Client: The target is UPF0200 protein PH1008 from Pyrococcus horikoshii.

Target sequence: MIILLVGMPGSGKGEVAKAFRRRGIPVISMGDAIREEAEKRGIPKTPEGLKYVSLKVREELGPGAVAILTIPKVRGIIKRKGIVVIEGVRSPAEVQEFRREFKNERVIILAIHSPPKVRFERLRRRGRSDDPKTWNEFLDRDKKELGFGIGEVMSLADYVILNNCTFNEFQRKIEKVVSKILSNWP

Starting minibinder: HLTDEEYKALAKKTASILYKKIDDMEKEVKAKMKNEAYKKYYLDVAKQMRILVKGVEDDEEMSTKDKATLLSNFLYMLNGIIAREKKLIN

In silico complex, binder last:
Amino acid sequence: MIILLVGMPGSGKGEVAKAFRRRGIPVISMGDAIREEAEKRGIPKTPEGLKYVSLKVREELGPGAVAILTIPKVRGIIKRKGIVVIEGVRSPAEVQEFRREFKNERVIILAIHSPPKVRFERLRRRGRSDDPKTWNEFLDRDKKELGFGIGEVMSLADYVILNNCTFNEFQRKIEKVVSKILSNWP
Amino acid sequence: HLTDEEYKALAKKTASILYKKIDDMEKEVKAKMKNEAYKKYYLDVAKQMRILVKGVEDDEEMSTKDKATLLSNFLYMLNGIIAREKKLIN
């Protein structure tokens, strides 16, 4: 079983990933494949360097490049554990690579939704160097994420969680959906 | 803060807007999308978006507030999907 964990920035994907980890389920990031590739190429892991590597691998391997680079790790985990959560999927081409490579696996899309204003407030409070400080910066980042095709990926979701509630209510929604997904895992 | 009746009305209106935009995108893709792989892809997206919208409308456990909120979020994403679709028509 492969679970693709998808959501716009600030949606609360991190809490969902934690819920899977607490159950002993491996969680890997698509971003790790880009960082590893930058290291192999001797390219600094700065925002500019990672953007360059991301564009370069897509030129070389096509729009599903990051999924292609992630597949060897996914295959190893599936053979050992039978299940993996993949976070950082942003495009339909990446979903297609996983479905094509793992035809005998259930590929499940779990989408985490949260209203734009709620996501903006969470990112502003978090205050990382790449987080938007203004509403306009947030909208520009969101337009960029939608430009990757994340909206189309979320439209393919098998399961949806709305994070428009308290932390405790969100935790209860997570546990309900995670339990439902895992009830279908042999 | 909206009342339950106002959320119910908002959910119904938002679902109607979603169906119309999905229909319009599907018609545009059929008429103008030259790349056959992208055409099939966006027709599948239109089909899946209808299933998602219907699933929210028919959900028996979801509050009217949560329905309206989730449908509004679907509309936000659909506008992004349509923007990409329009770029790929050329």
């Amino acid at each position: 079983m492969i679970i693709l964990l998808v959501g716009m920035p600030g949606s609360g994907k991190g809490e969902v990933a934690k819920a899977f980890r607490r159950r002993g389920i491996p969680v890997i990031s698509m971003g790790d494949a880009i960082r590893e590739e930058a290291e192999k190429r001797g390219i600094p892991k700065t925002p500019e360097g990672l953007k360059y590597v991301s564009l370069k691998v897509r030129e070389e391997l096509g729009p599903g490049a990051v999924a292609i680079l992630t597949i060897p790790k996914v295959r190893g985990i599936i053979k050992r554990k039978g299940i993996v959560v993949i976070e950082g999927v942003r495009s339909p081409a990446e979903v297609q690579e996983f479905r094509r490579e793992f035809k005998n696996e259930r590929v499940i899309i779990l989408a985490i939704h949260s209203p734009p204003k709620v996501r903006f407030e969470r990112l502003r409070r978090r205050g990382r160097s790449d987080d938007p400080k203004t509403w306009n910066e947030f909208l520009d980042r969101d337009k960029k994420e939608l430009g990757f095709g994340i909206g189309e990926v979320m439209s393919l979701a098998d399961y949806v969680i709305l994070n428009n509630c308290t932390f405790n209510e969100f935790q209860r929604k997570i546990e309900k959906v995670v339990s439902k997904i895992l009830s279908n895992w042999p | 803060h909206l009342t339950d009746e106002e959320y119910k009305a908002l959910a119904k209106k938002t679902a109607s807007i979603l169906y119309k935009k999905i229909d319009d995108m599907e018609k545009e893709v059929k008429a103008k999308m030259k790349n056959e792989a992208y055409k099939k892809y966006y027709l599948d997206v239109a089909k899946q978006m209808r299933i998602l919208v219907k699933g929210v409308e028919d959900d028996e456990e979801m509050s009217t507030k949560d329905k309206a909120t989730l449908l509004s979020n679907f509309l936000y994403m659909l506008n992004g999907i349509i923007a990409r679709e329009k770029k790929l028509i050329n």

Consultant: Every structure and outcome here is a computed prediction, with no binding measurements behind it.

Client: For the first trial, does Q48K/G80H give the target a stronger partner than the starting binder?

Consultant: No, a predicted equivalent, so the start remains the running best. On binder helix 2, K48 keeps the contact with target L156 and adds a salt bridge to target D158. On helix 3, H80 rests against target L146, which glycine only grazes. The extra contacts bring no clear benefit.

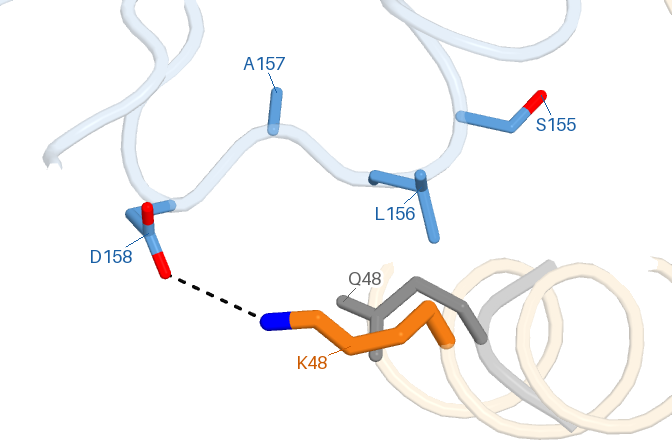
Q48K, with the old side chain gray, the new one orange, and target S155, L156, A157 and D158 blue. The close-ups each come from a single predicted structure, whose polar contacts are dashed; only those that persist from model to model count as bonds in the text.

Client: Consider M49F/I81L. Does it raise, lower or preserve binding?

Consultant: It lowers predicted binding. F49 meets target S155 as methionine does, but L81 keeps only E152 of the target's G151 and E152 pair. Binder L70 also loses target V160. Either new shape may fit less well.

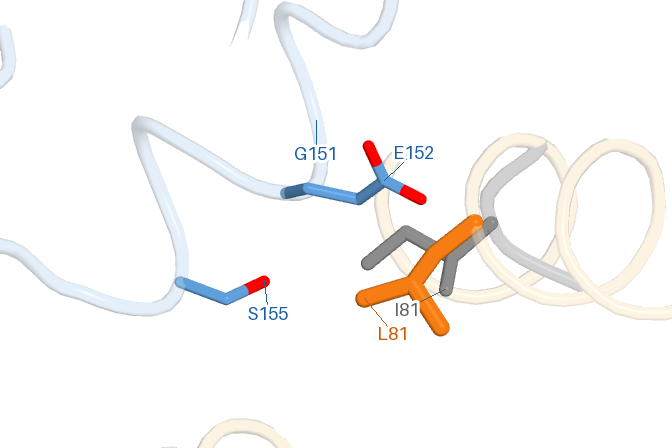
I81L beside target G151, E152 and S155.

Client: Is M77I favourable or unfavourable for binding?

Consultant: Strongly favourable in the prediction, and it joins the running best. On helix 3, I77 keeps target G151 and M154 while exchanging target H113 for M8. A compact, branched side chain probably suits this largely nonpolar patch better than flexible methionine.

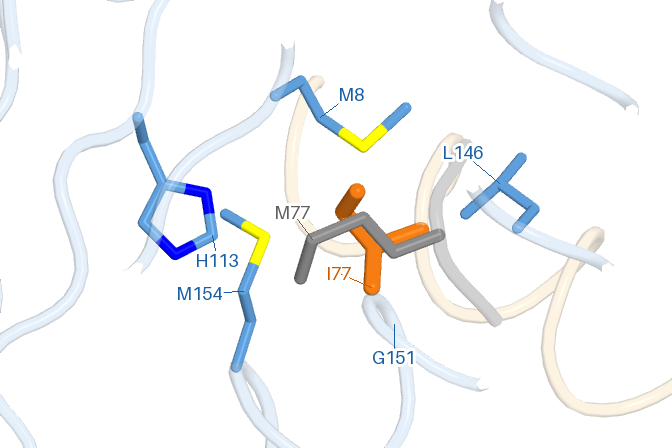
M77I among target M8, H113, G151 and M154.

Client: Does D44Y/Q48N leave the target bound more firmly than the running best does?

Consultant: Yes, more firmly as modelled, and both mutations carry forward. Y44 lies against target L156, which aspartate hardly reaches. N48 also touches that leucine, though glutamine's hydrogen bond to the target A157 backbone goes. Covering the leucine might help, but neither mutation is tested alone.

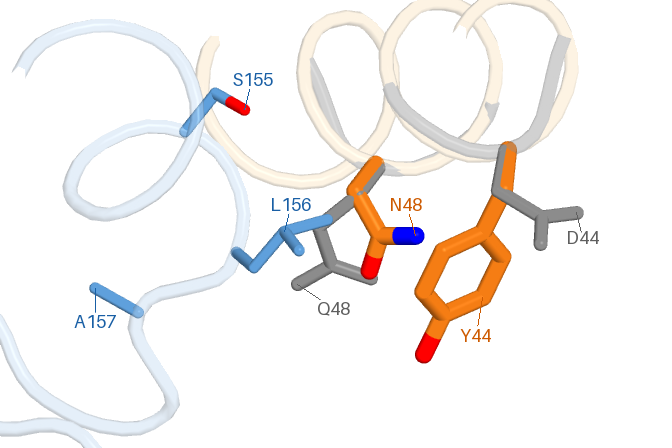
D44Y/Q48N beside target S155, L156 and A157.

Client: Could you check whether T69D/N73Q makes a stronger partner?

Consultant: The prediction is an equivalent one, so neither is kept. D69 gains a hydrogen bond to target N164 but loses target P115. Q73 trades asparagine's hydrogen bond to target H113 for packing along target H113, S114 and P115. These exchanges may cancel.

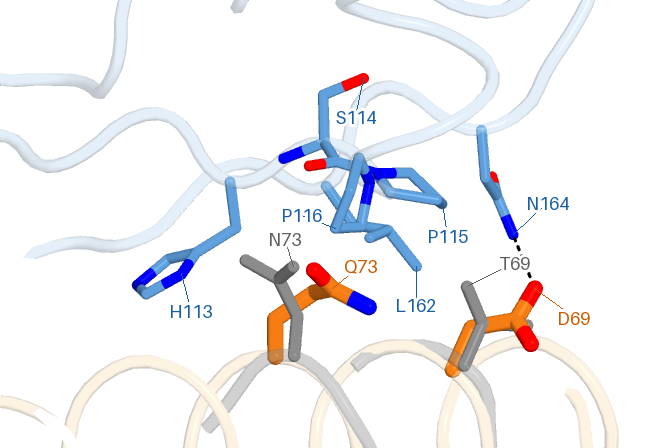
T69D/N73Q near target H113, S114, P115, L162 and N164.

Client: Consider Y44L/V45I. What happens to binding?

Consultant: Predicted binding is preserved, and the running best stands. L44 takes over tyrosine's contact with target L156, and I45 reaches that leucine while retaining target E152. The additional nonpolar contact seems to add little.

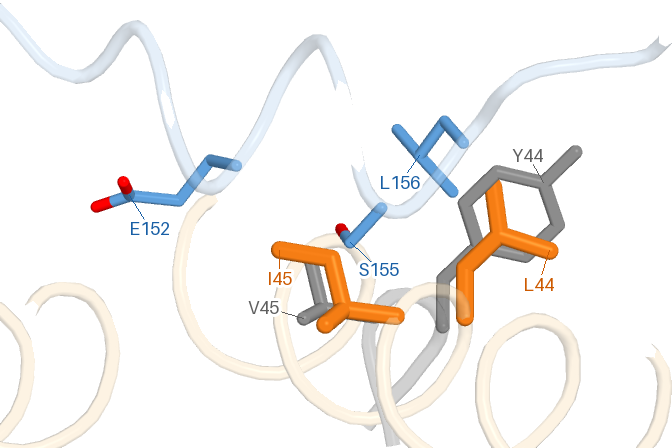
Y44L/V45I facing target E152, S155 and L156.

Client: State whether D66F/Y76A is favourable or unfavourable.

Consultant: It is predicted to be strongly unfavourable. F66 touches target N164 but gives up aspartate's salt bridge to target K173 and contact with target L162. A76 loses tyrosine's packing against target P116 and hydrogen bond to target D142. Both remove polar links from helix 3, so either could be responsible.

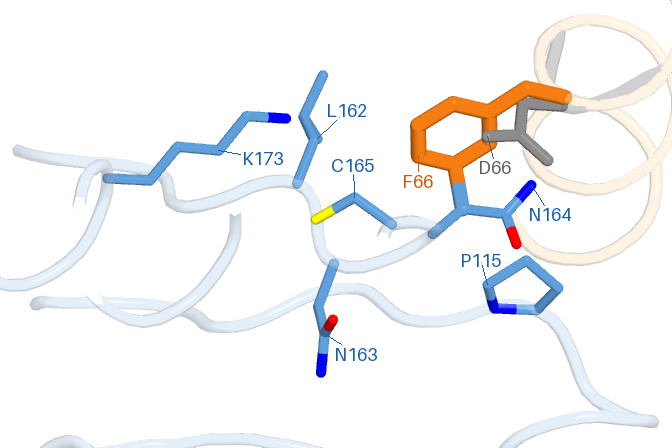
D66F near target L162, N164 and K173, with the old binder laid onto the new pose.

Client: I'm curious whether Y41L/I81V holds the target more firmly.

Consultant: Yes, the computed hold is firmer, and both enter the running best. L41 keeps target P92 while shedding tyrosine's contacts with target E152 and L156. V81 meets target G151 and E152, just as isoleucine does. Smaller side chains may let the helices settle better, since binder N48 gains a hydrogen bond to the target A157 backbone and binder F74 reaches target V160.

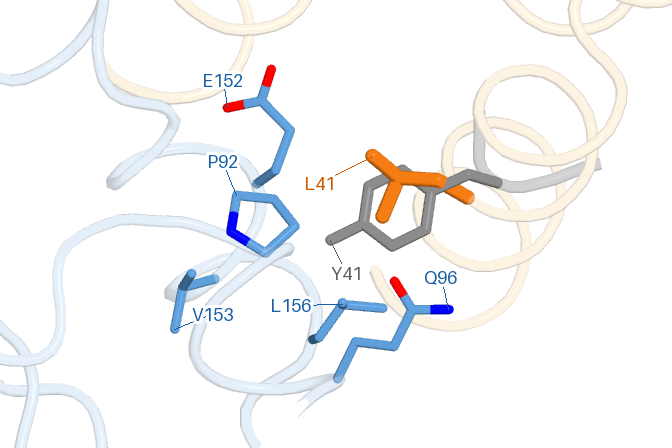
Y41L near target P92, E152 and L156.

Client: Does Y7I/Y44D give the target a stronger partner?

Consultant: No, an equivalent one by prediction, so both tyrosines stay. Position 7, on helix 1, has no lasting target contact either way. D44 largely withdraws from target L156, which suggests that the ring is dispensable in this design.

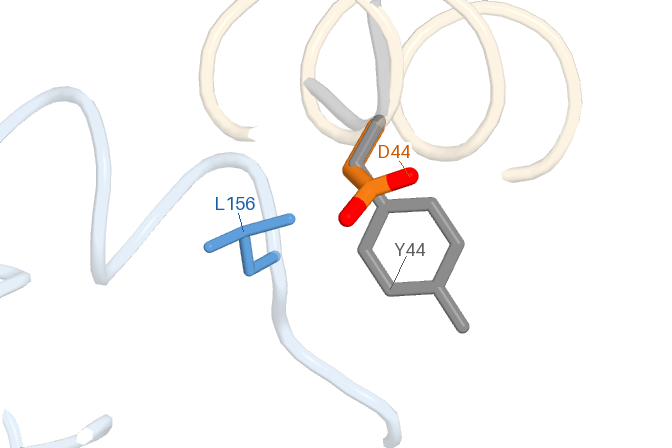
Y44D beside target L156.

Client: Take M49T/E61Q. Does it raise, lower or preserve binding?

Consultant: It preserves modelled binding and is not adopted. The shorter T49 only skims target S155, and neutral Q61, in a binder loop, loses the salt bridge to target K176. Neither original contact appears essential.

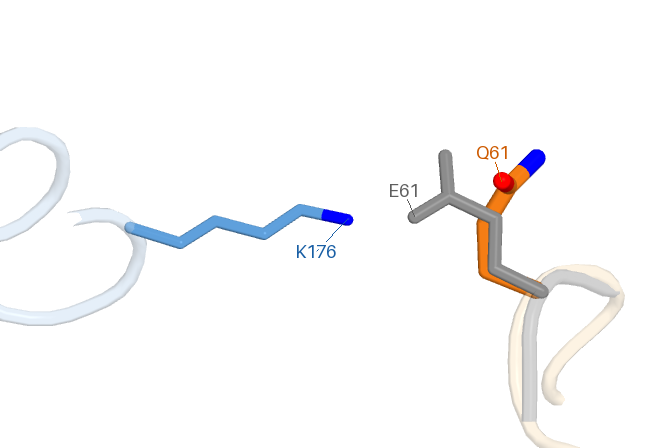
E61Q beside target K176.

Client: Is N48R favourable or unfavourable?

Consultant: Neither; it looks neutral in the prediction, and N48 stays. Asparagine hydrogen-bonds to the target backbone at S155 and A157. Arginine does so at L156 and A157 and adds a salt bridge to target D158. As with lysine earlier, that charge pair brings no evident gain, perhaps because water competes for it.

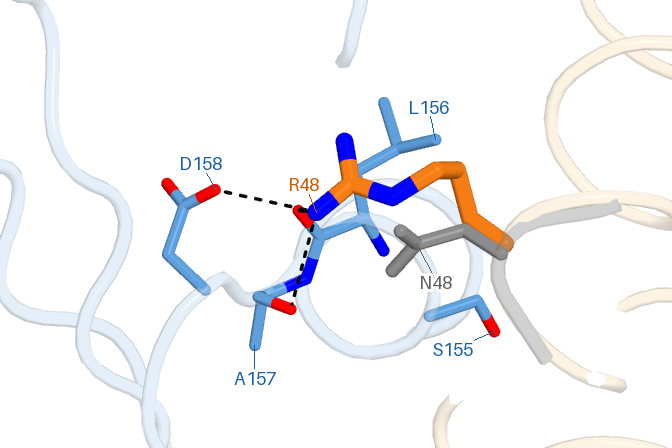
N48R alongside target S155, L156, A157 and D158.

Client: Would E61M/N73E leave the target bound more firmly?

Consultant: No, just as firmly as modelled, so the running best is unchanged. M61 abandons the salt bridge to target K176. E73 replaces the hydrogen bond to target H113 with packing against target H113, S114 and P115, much as glutamine does. Both binder positions again look tolerant.

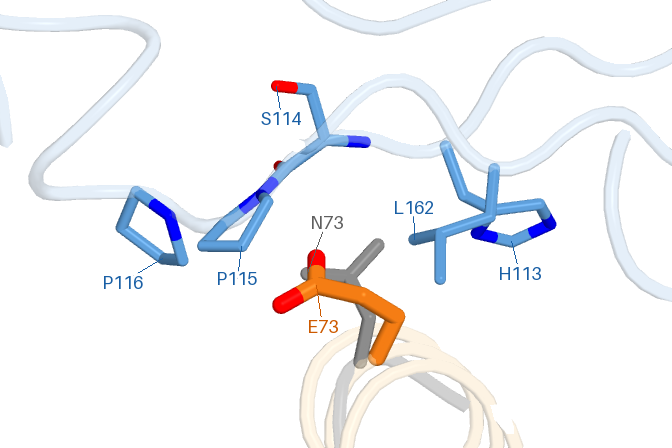
N73E near target H113, S114 and P115.

Client: Could you check whether N48D/L70F makes a stronger partner?

Consultant: It makes a weaker one, according to the prediction. D48 loses asparagine's hydrogen bonds to the target backbone, plausibly because aspartate has no side-chain donor. F70 retains target H113 and L162 and reaches target V160, but binder F74 loses that valine. The larger ring may be crowding its neighbour.

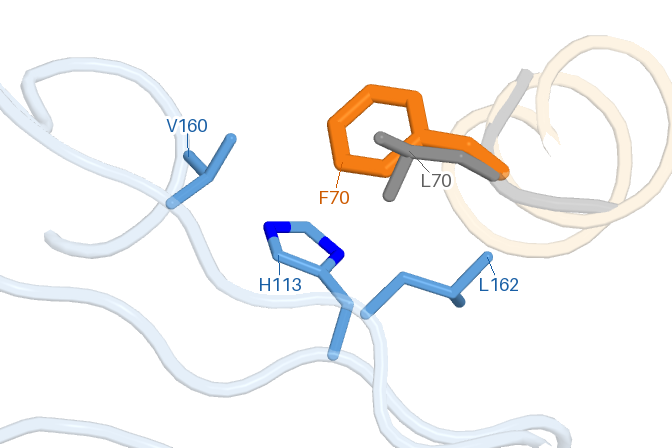
L70F against target H113, V160 and L162.

Client: Consider L52M/L70A. Which way does binding go?

Consultant: Predicted binding drops. M52 keeps leucine's contact with target S155, whereas A70 loses target H113 and scarcely reaches target L162. Lost packing against these target strands is the likelier cause, although the pair does not isolate it.

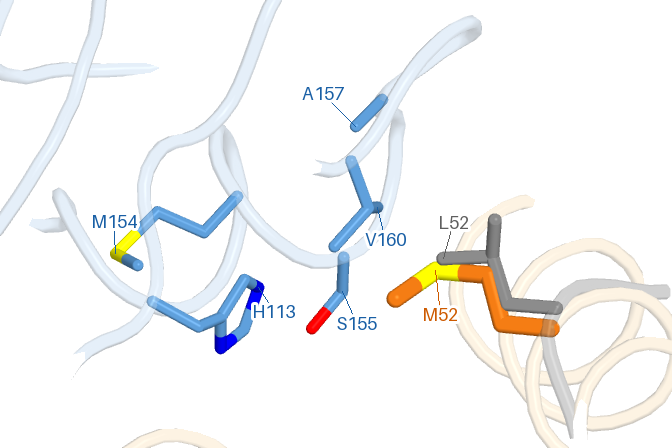
L52M near target M154, S155, A157 and V160.

Client: State whether N48M/L70G is favourable or unfavourable.

Consultant: Unfavourable, as computed. M48 still touches target L156 but cannot make asparagine's hydrogen bonds. G70 removes leucine's packing against target H113 and L162, and binder D66 loses its salt bridge to target K173. Glycine may also loosen helix 3.

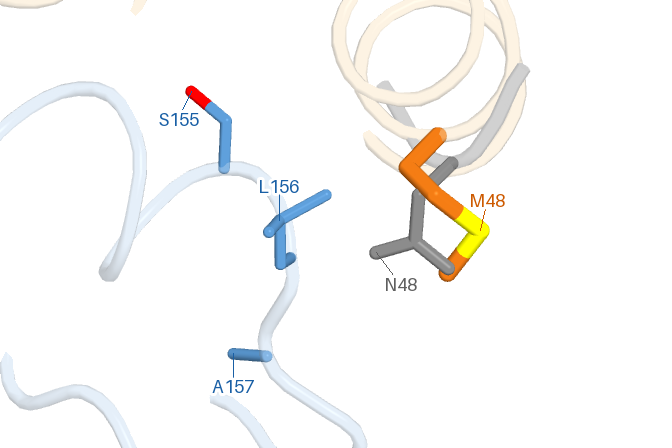
N48M beside target S155, L156 and A157.

Client: I'd appreciate your view on whether L70P/F74Y holds the target more firmly.

Consultant: No, less firmly in the prediction. P70 keeps target L162 but loses target H113, while Y74 keeps that histidine but loses target V160. Binder D66 and T69 also come away from target L162, which would fit proline distorting the helix.

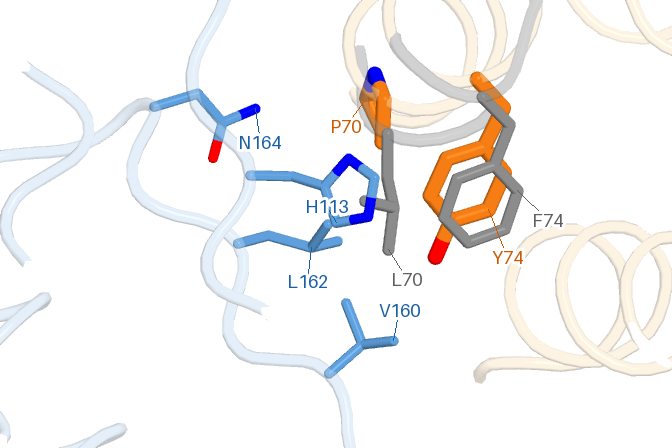
L70P/F74Y facing target H113, V160, L162 and N164.

Client: Does V45L/F74V give the target a stronger partner than the running best?

Consultant: No, a weaker one is expected. L45 adds target S155 to valine's contacts, but V74 loses target V160 and only brushes target H113. Valine is probably too short to replace the ring, though the larger L45 could also contribute.

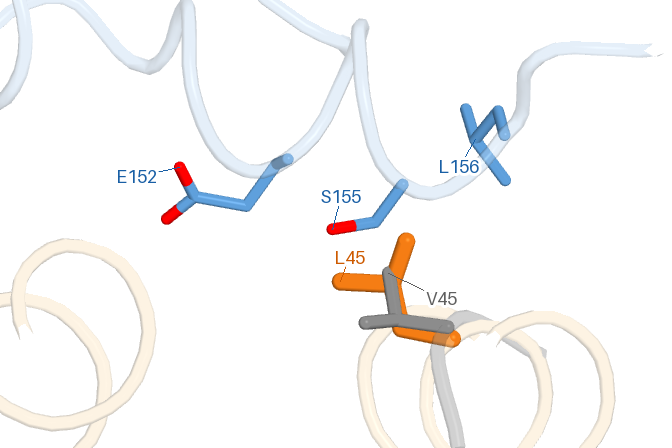
V45L beside target E152, S155 and L156.

Client: Which design ranks highest overall?

Consultant: The one carrying Y41L/D44Y/Q48N/M77I/I81V, which is predicted to bind far better than the start, with a confidently modelled interface.

Its sequence: HLTDEEYKALAKKTASILYKKIDDMEKEVKAKMKNEAYKKLYLYVAKNMRILVKGVEDDEEMSTKDKATLLSNFLYILNGVIAREKKLIN

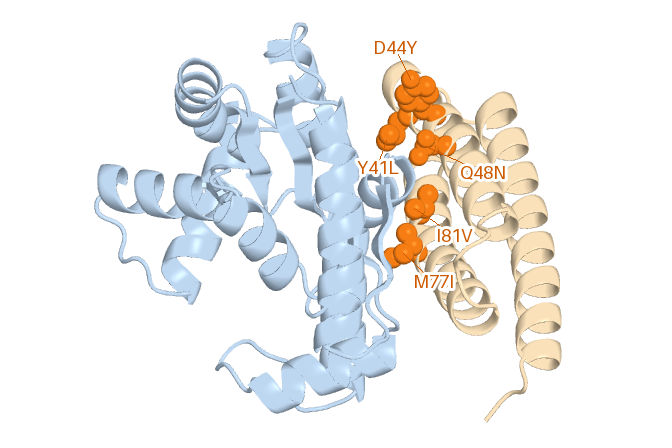
The final complex, with the target pale blue, the binder pale orange and side chains that differ from the start as orange spheres.

Client: What does this target want from a binder?

Consultant: The predictions favour well-fitted nonpolar side chains on binder helices 2 and 3. The clearest case is isoleucine at 77, against target M8, G151 and M154. Leucine at 70 and phenylalanine at 74 cover target H113, V160 and L162, and every replacement fares worse, though always alongside another mutation. The smaller L41 and V81 are favoured as a pair.

Around that core, the predictions favour a hydrogen-bond donor at binder 48 for the target backbone, and keeping D66 and Y76, which pair with target K173 and D142. Binder Y42 and R84 both engage target E152, but their importance is untested. Binder positions 44, 61 and 73 tolerate the alternatives tried, and a salt bridge to target D158 adds no clear benefit.

The changes to avoid are shrinking or enlarging L70, putting glycine or proline there, replacing F74, combining M49F with I81L, and removing D66 and Y76 together.